Designing a minibinder against a Bacteroidota peptidase M1 domain-containing protein

The target was a peptidase M1 membrane alanine aminopeptidase domain-containing protein from Bacteroidota, possibly a single domain of it.

Target sequence: MKNVTSSQTYQKGSWVLHMLRGVLGTEIFWKGIRAYYKKYKDLNATTSDFRKIMEYVSNKDLSLFFDQWLYKPGILKLKGDWHYDKNQLIINLNQVQSDGSLFEMPIEVGIVYENNIHSTELIEVRKKTNLFIIDVDKEPKNVILDPNYWVLMTKDFNKKN

Starting binder sequence: MSKEYSKEQMFFMIAVLKEKLKDEEKEKTGKPNPEEALKRLDEIMGDKEKMEKYFEEALKKIE

Computed backbone of the complex, before any changes:
């Protein structure tokens, strides 16, 4: 009963806003939120009105982002692996949504040495099959996909053996 | 909040508060704590006046 009014009831919409923040960056995101509220606080506004404000402050075309996250059923599903070869981190990622859909989304990769994320790299997932090569000085202990939880997705991502 | 909020207005407020609370929890410890942020969000959503106050405070530095 209380779950109808809980944050869980609004989770998908909250994820879309969170992912938009990840795509735009925190500074531009809040600039857009403030601009939208200032313009529409006393009006009935639509999703299209919100998108246009966010496009204005970011100078980006966000039609694909909104189409794929708001109007497309399902979520991103990634399956893949990583391995190290001759100072290169090699990452293979496949989109495995059962309906054959494709998402385009920047995704962070955390490179772990010892027990801490040493660095993050941004990869642009756009295709059914994706290959990324990142120069590294030594073999990572682990590689973590989306370590800061920016993207609504399922993932099956392990070291290649 | 003396008035009814549309579904779209509630969605926007909740999404904004969620982002703000995540930032606050990260500032407290230097580390992300999304579980605590969501717990606080649920508590705030149970009190309309408190939710309104937090939303206004989240946007206070716009001006």
């Amino acid at each position: 009963m209380k779950n109808v009014t809980s944050s869980q009831t609004y989770q998908k919409g909250s994820w879309v806003l969170h992912m938009l923040r990840g795509v735009l960056g925190t500074e531009i995101f809040w600039k857009g939120i403030r601009a939208y509220y200032k313009k529409y606080k006393d009006l009935n506004a639509t999703t299209s009105d919100f998108r246009k404000i966010m496009e204005y402050v970011s100078n980006k075309d966000l039609s694909l982002f909104f189409d794929q996250w708001l109007y497309k059923p399902g979520i991103l599903k990634l399956k893949g692996d990583w391995h190290y070869d001759k100072n290169q981190l090699i990452i293979n990622l496949n989109q495995v949504q059962s309906d054959g859909s494709l998402f385009e989304m920047p995704i962070e990769v955390g490179i772990v040495y010892e027990n801490n994320i040493h660095s993050t790299e941004l990869i642009e997932v756009r295709k059914k099959t994706n290959l990324f090569i990142i120069d590294v000085d030594k073999e990572p202990k682990n590689v973590i996909l989306d370590p800061n939880y920016w993207v609504l997705m399922t993932k099956d991502f392990n070291k290649k053996n | 909040m003396s008035k009814e909020y549309s579904k779209e207005q509630m969605f926007f407020m909740i999404a904004v508060l969620k982002e703000k609370l995540k930032d606050e929890e990260k500032e407290k410890t230097g580390k992300p704590n999304p579980e605590e942020a969501l717990k606080r969000l649920d508590e705030i959503m149970g009190d309309k006046e408190k939710m309104e106050k937090y939303f206004e405070e989240a946007l206070k530095k716009i001006e």

Every structure and binding outcome described here was predicted by computation, not measured.

1. Glu19→Arg, in the binder's first helix, was expected to reduce affinity relative to the starting design. The substitution reversed a negative charge, but neither version had a reliably predicted placement on the target, so no contact could account for the loss. The starting design remained the current lead.

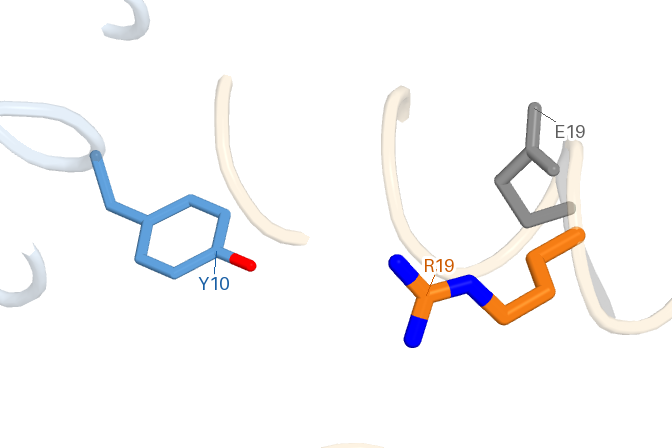
Glu19→Arg near target Tyr10, with the old binder laid onto the new pose, the old side chain in gray, the new one in orange and target residues in blue. Dashes in these pictures mark polar contacts in a single prediction; a bond that most other predictions lack is treated as absent in the text.

2. Met45→Leu, in the binder's second helix, was also expected to reduce affinity and was dropped. Leucine is hydrophobic like methionine, but branched and less flexible. With the binding position uncertain before and after, the cause stayed unclear.

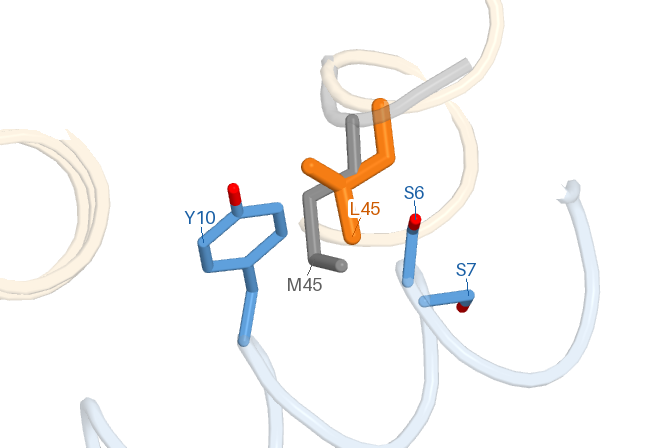
Met45→Leu with target Ser6, Ser7 and Tyr10, the old binder laid onto the new pose.

3. With Asp42→Arg, in the second helix, affinity was expected to stay about the same. The aspartate's partners were unknown, and the arginine formed no lasting contact with the target, which may be why reversing the charge mattered little. The current lead stood.

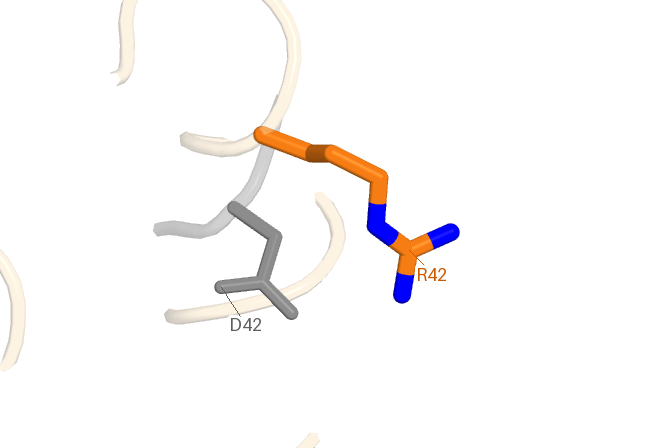
Asp42→Arg, the old binder laid onto the new pose, with no target residue close enough to be drawn.

4. Phe55→Leu, in the binder's third helix, left expected affinity essentially unchanged and was not kept. A smaller aliphatic side chain replaced an aromatic ring, and the binder still lacked a dependable placement.

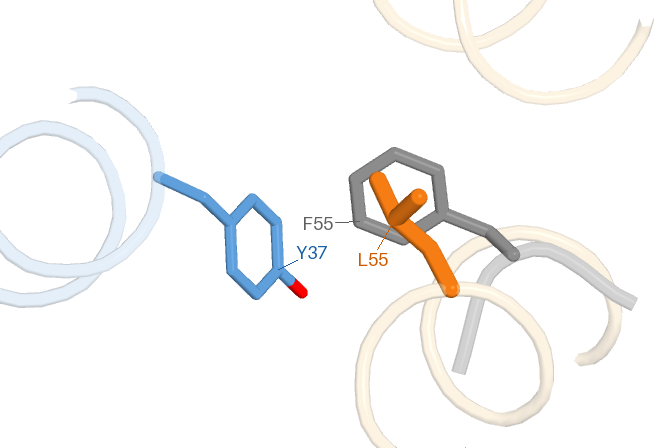
Phe55→Leu with target Tyr37.

5. For Ile62→Met, near the end of the third helix, the expectation was reduced affinity. A compact, branched side chain gave way to a longer, more flexible one, but neither model was trustworthy enough to show what this did at the interface. Isoleucine stayed.

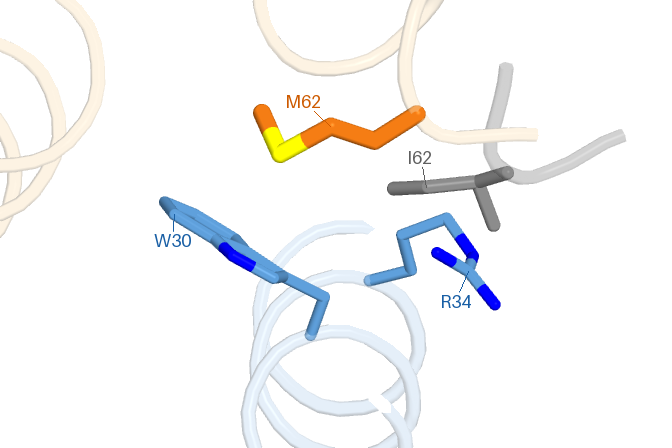
Ile62→Met with target Trp30 and Arg34, the old binder laid onto the new pose.

6. Glu19→Leu, in the first helix, was expected to reduce affinity and was discarded. Again there were no reliable contacts to compare. Since both a positive and a hydrophobic replacement had fared worse, the acidic group itself seemed useful.

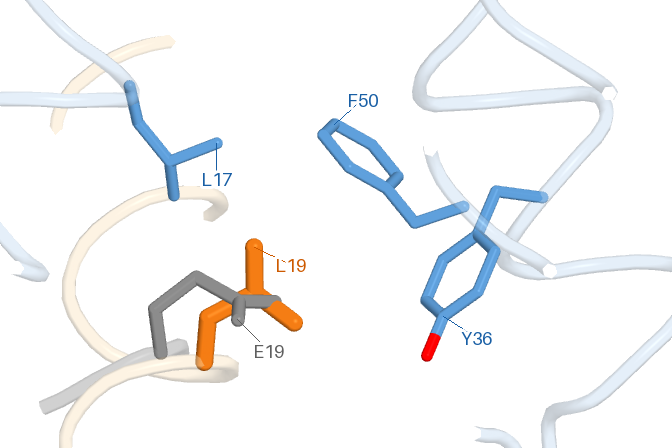
Glu19→Leu with target Leu17, Tyr36 and Phe50, the old binder laid onto the new pose.

7. Glu19→Lys and Asp23→Leu in the first helix, together with Met45→Phe in the second, were expected to reduce affinity. The set removed two negative charges and added a positive one, and the binding position remained unresolved. No single substitution could be blamed, and none was retained.

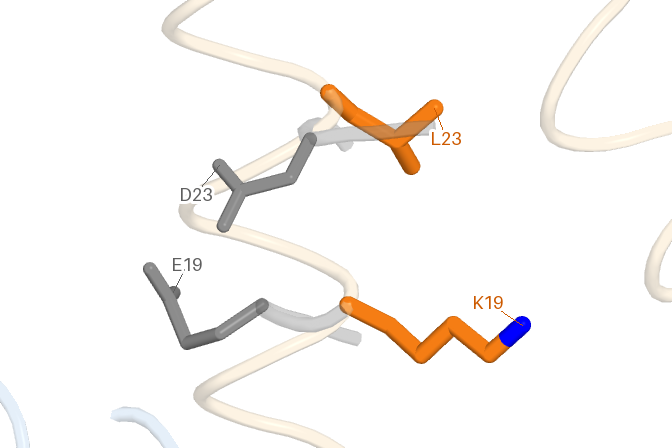
Glu19→Lys and Asp23→Leu, the old binder laid onto the new pose, with no target residue near enough to be drawn.

8. Ala15→Met, in the first helix, lowered expected affinity, so alanine was kept. Methionine needs much more room, making crowding a possibility, although neither version was placed firmly enough to confirm it.

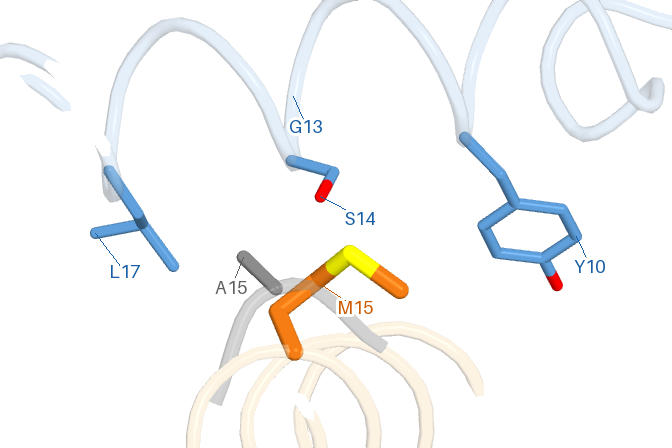
Ala15→Met with target Tyr10, Gly13, Ser14 and Leu17.

9. Lys22→Leu, Asp42→Asn and Lys61→Phe, one in each helix, were together expected to enhance affinity greatly. Where the old residues had no assignable partners, all three new ones had clear contacts. Binder Leu22 rested against target His18, and binder Asn42 hydrogen-bonded to target Tyr10. Binder Phe61 lay against target Trp30, and a backbone hydrogen bond linked it to target Arg34. Trading flexible, charged lysines for hydrophobic groups plausibly suited these ring-bearing surfaces, but the gain could be credited only to the set. This design became the current lead.

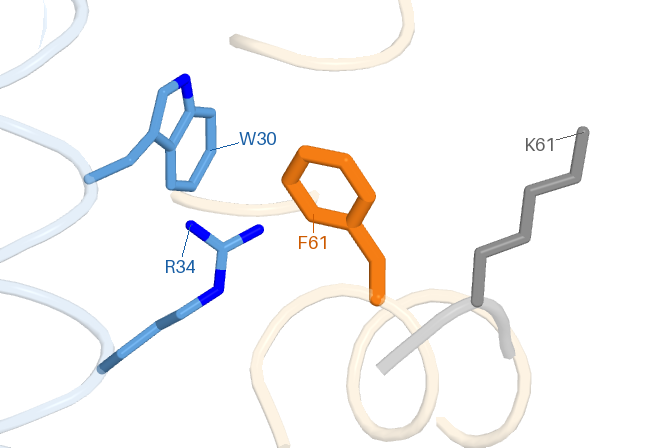
Lys61→Phe with target Trp30 and Arg34, the old binder laid onto the new pose.

10. Val16→Leu, in the first helix, was expected to reduce affinity. Valine had packed against target Trp30, while leucine reached both Trp30 and Ile33, and binder Phe11 gained contact with target Tyr10. The added contacts did not explain the loss, though the larger side chain may have fitted less comfortably. Valine was retained.

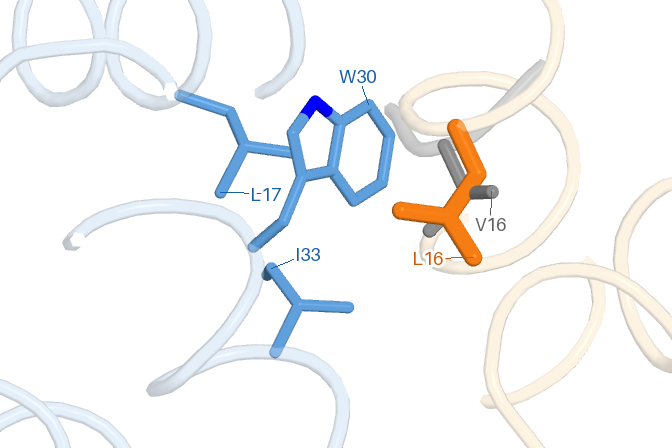
Val16→Leu with target Leu17, Trp30 and Ile33.

11. Lys18→Phe, in the first helix, was expected to enhance affinity and gave the next current lead. The lysine had hydrogen-bonded to target Ser14 and leaned on Ser14 and Trp15, whereas phenylalanine kept only the packing on Ser14. In the binder's second helix, however, Pro34 now met target Trp15 and Leu38 met target Gln11. The ring may have helped that helix settle against the target, outweighing the lost hydrogen bond.

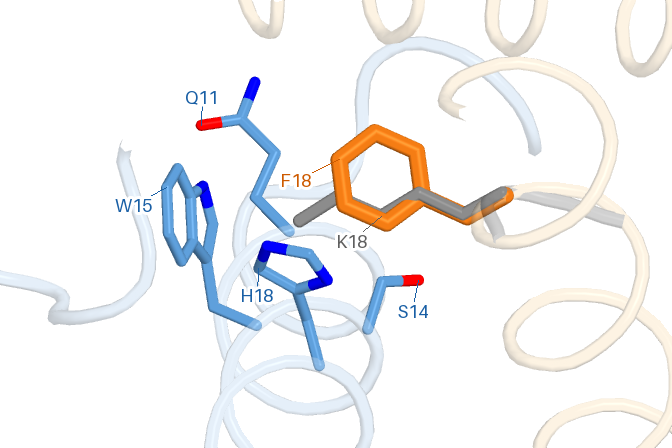
Lys18→Phe with target Gln11, Ser14, Trp15 and His18.

12. A large reduction in affinity was expected from Glu19→Asp, in the first helix. Glutamate had formed a salt bridge with target Arg21, hydrogen-bonded to both the side chain and backbone of target His18, and packed against His18, Phe29 and Trp30. Aspartate, one carbon shorter, kept only the salt bridge, and the binder shifted. Binder Asp23 lost its own bridge to Arg21, and binder Ile62 left Trp30. New contacts, from binder Glu8 to target Tyr36 and Ala45 and from binder Phe18 to His18, did not compensate. With the earlier losses at position 19, this suggested that both charge and reach mattered. Glutamate stayed.

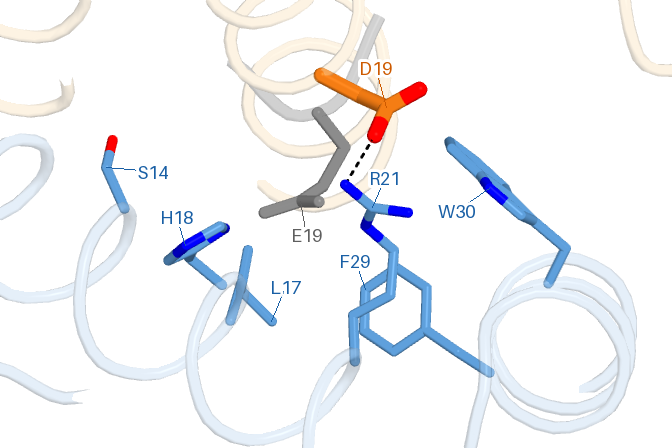
Glu19→Asp with target Ser14, Leu17, His18, Arg21, Phe29 and Trp30.

13. Pro34→Leu, early in the second helix, was expected to reduce affinity sharply and was rejected. Proline had touched both target Trp15 and Tyr149, but leucine touched only Trp15. Proline's ring packs well against aromatic faces and restrains the backbone, and either property may have been missed.

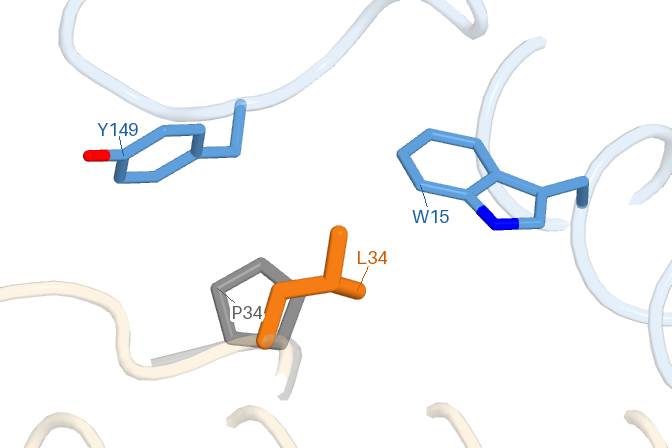
Pro34→Leu with target Trp15 and Tyr149.

14. Phe18→Tyr, in the first helix, was expected to reduce affinity. Unlike phenylalanine, tyrosine did not stay in contact with target Ser14 or any other target residue, and binder Pro34 lost its packing on target Trp15. Since lysine had also fared worse than phenylalanine, the site appeared to prefer a side chain without a polar tip. The current lead kept Phe18.

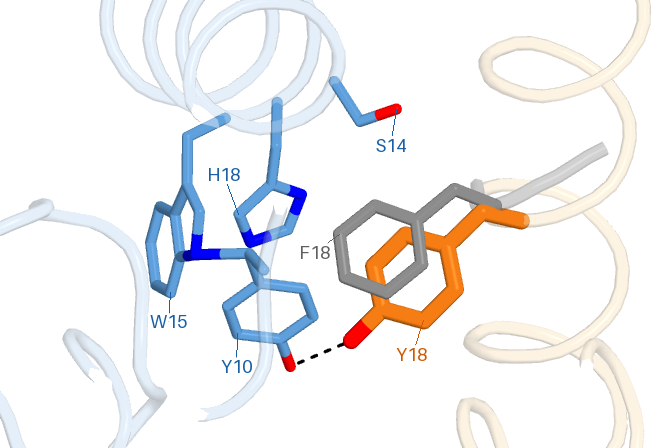
Phe18→Tyr with target Tyr10, Ser14, Trp15 and His18.

15. Glu63→Tyr, just beyond the third helix at the binder's C-terminus, brought a steep drop in expected affinity. Both residues packed against target Tyr37, but the backbone hydrogen bond between binder Phe61 and target Arg34 disappeared. The bulky ring may have disturbed the end of the helix, or the negative charge may have been valuable. The substitution was not carried forward.

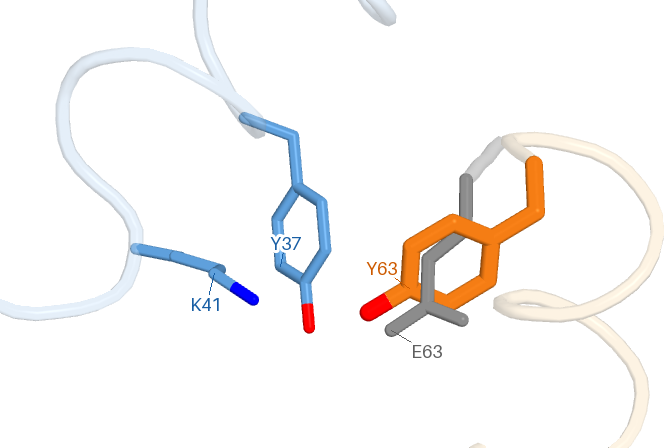
Glu63→Tyr with target Tyr37 and Lys41.

16. Met10→Leu, in the first helix, was expected to have little effect on affinity. Neither side chain engaged the target consistently, which fitted that result. A hydrogen bond appeared between binder Asn42 and target Gln11 without evident benefit, and the current lead was unchanged.

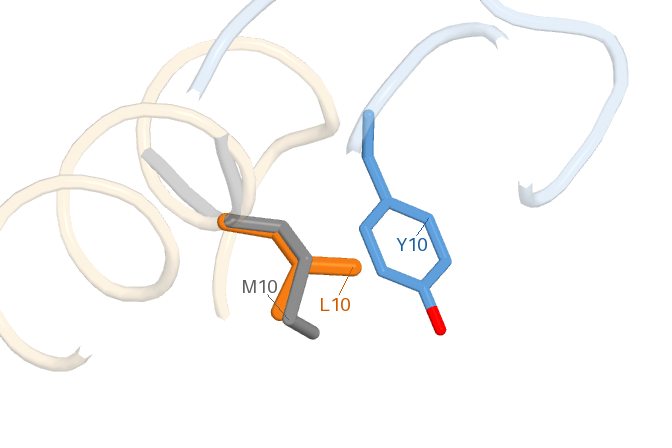
Met10→Leu with target Tyr10.

17. Leu59→Glu, in the third helix, was expected to enhance affinity and was adopted. Leucine had simply packed against target Tyr37; glutamate preserved that packing and added a hydrogen bond to the same residue. The likely advantage was that its carbon chain could lie along the ring while its carboxylate accepted a bond from the hydroxyl.

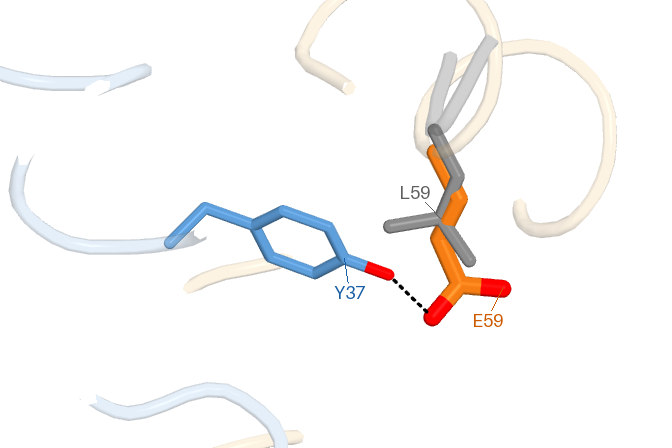
Leu59→Glu with target Tyr37.

The best design overall came from trial 17 and carried Lys18→Phe, Lys22→Leu, Asp42→Asn, Leu59→Glu and Lys61→Phe. It had a confidently predicted interface and was expected to bind far more strongly than the starting design.

Final binder sequence: MSKEYSKEQMFFMIAVLFEKLLDEEKEKTGKPNPEEALKRLNEIMGDKEKMEKYFEEAEKFIE

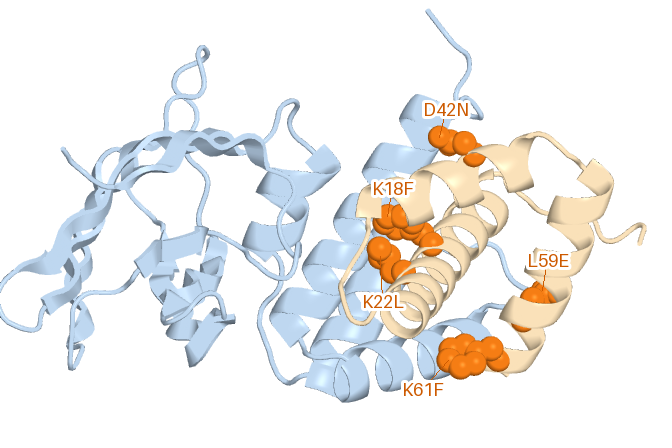
The whole final complex, with the target in pale blue, the binder in pale orange and side chains that differ from the start as orange spheres.

Against this target, the predictions favored a polar anchor flanked by well-fitted hydrophobic groups. The anchor was binder Glu19, acidic and long enough to engage target His18 and Arg21, with binder Asp23 also bridging to Arg21. On one side, binder Phe12, Val16, Phe61 and Ile62 covered the patch formed by target Trp30, Ile33, Tyr36 and Tyr37, and binder Glu59 added its hydrogen bond to Tyr37. On the other, the predictions favored a nonpolar ring at binder position 18 against target Ser14, and proline at 34 against target Trp15 and Tyr149. Binder Ala15 sat against target Ser14 and Leu17, where a small side chain seemed preferable.

Other final contacts were never tested singly: binder Leu22 with target His18, Phe11 and Ile14 with target Tyr10, Leu38 and Asn42 with target Gln11, Pro32 with target Asn148 and Tyr149, and Gln9 with the backbone of target Lys41. The predictions argued most strongly against shortening binder Glu19, replacing Pro34 with leucine or placing tyrosine at 63. They also disfavored removing the acid at 19, enlarging 15 or 16, a polar tip at 18, leucine at 45 and methionine at 62.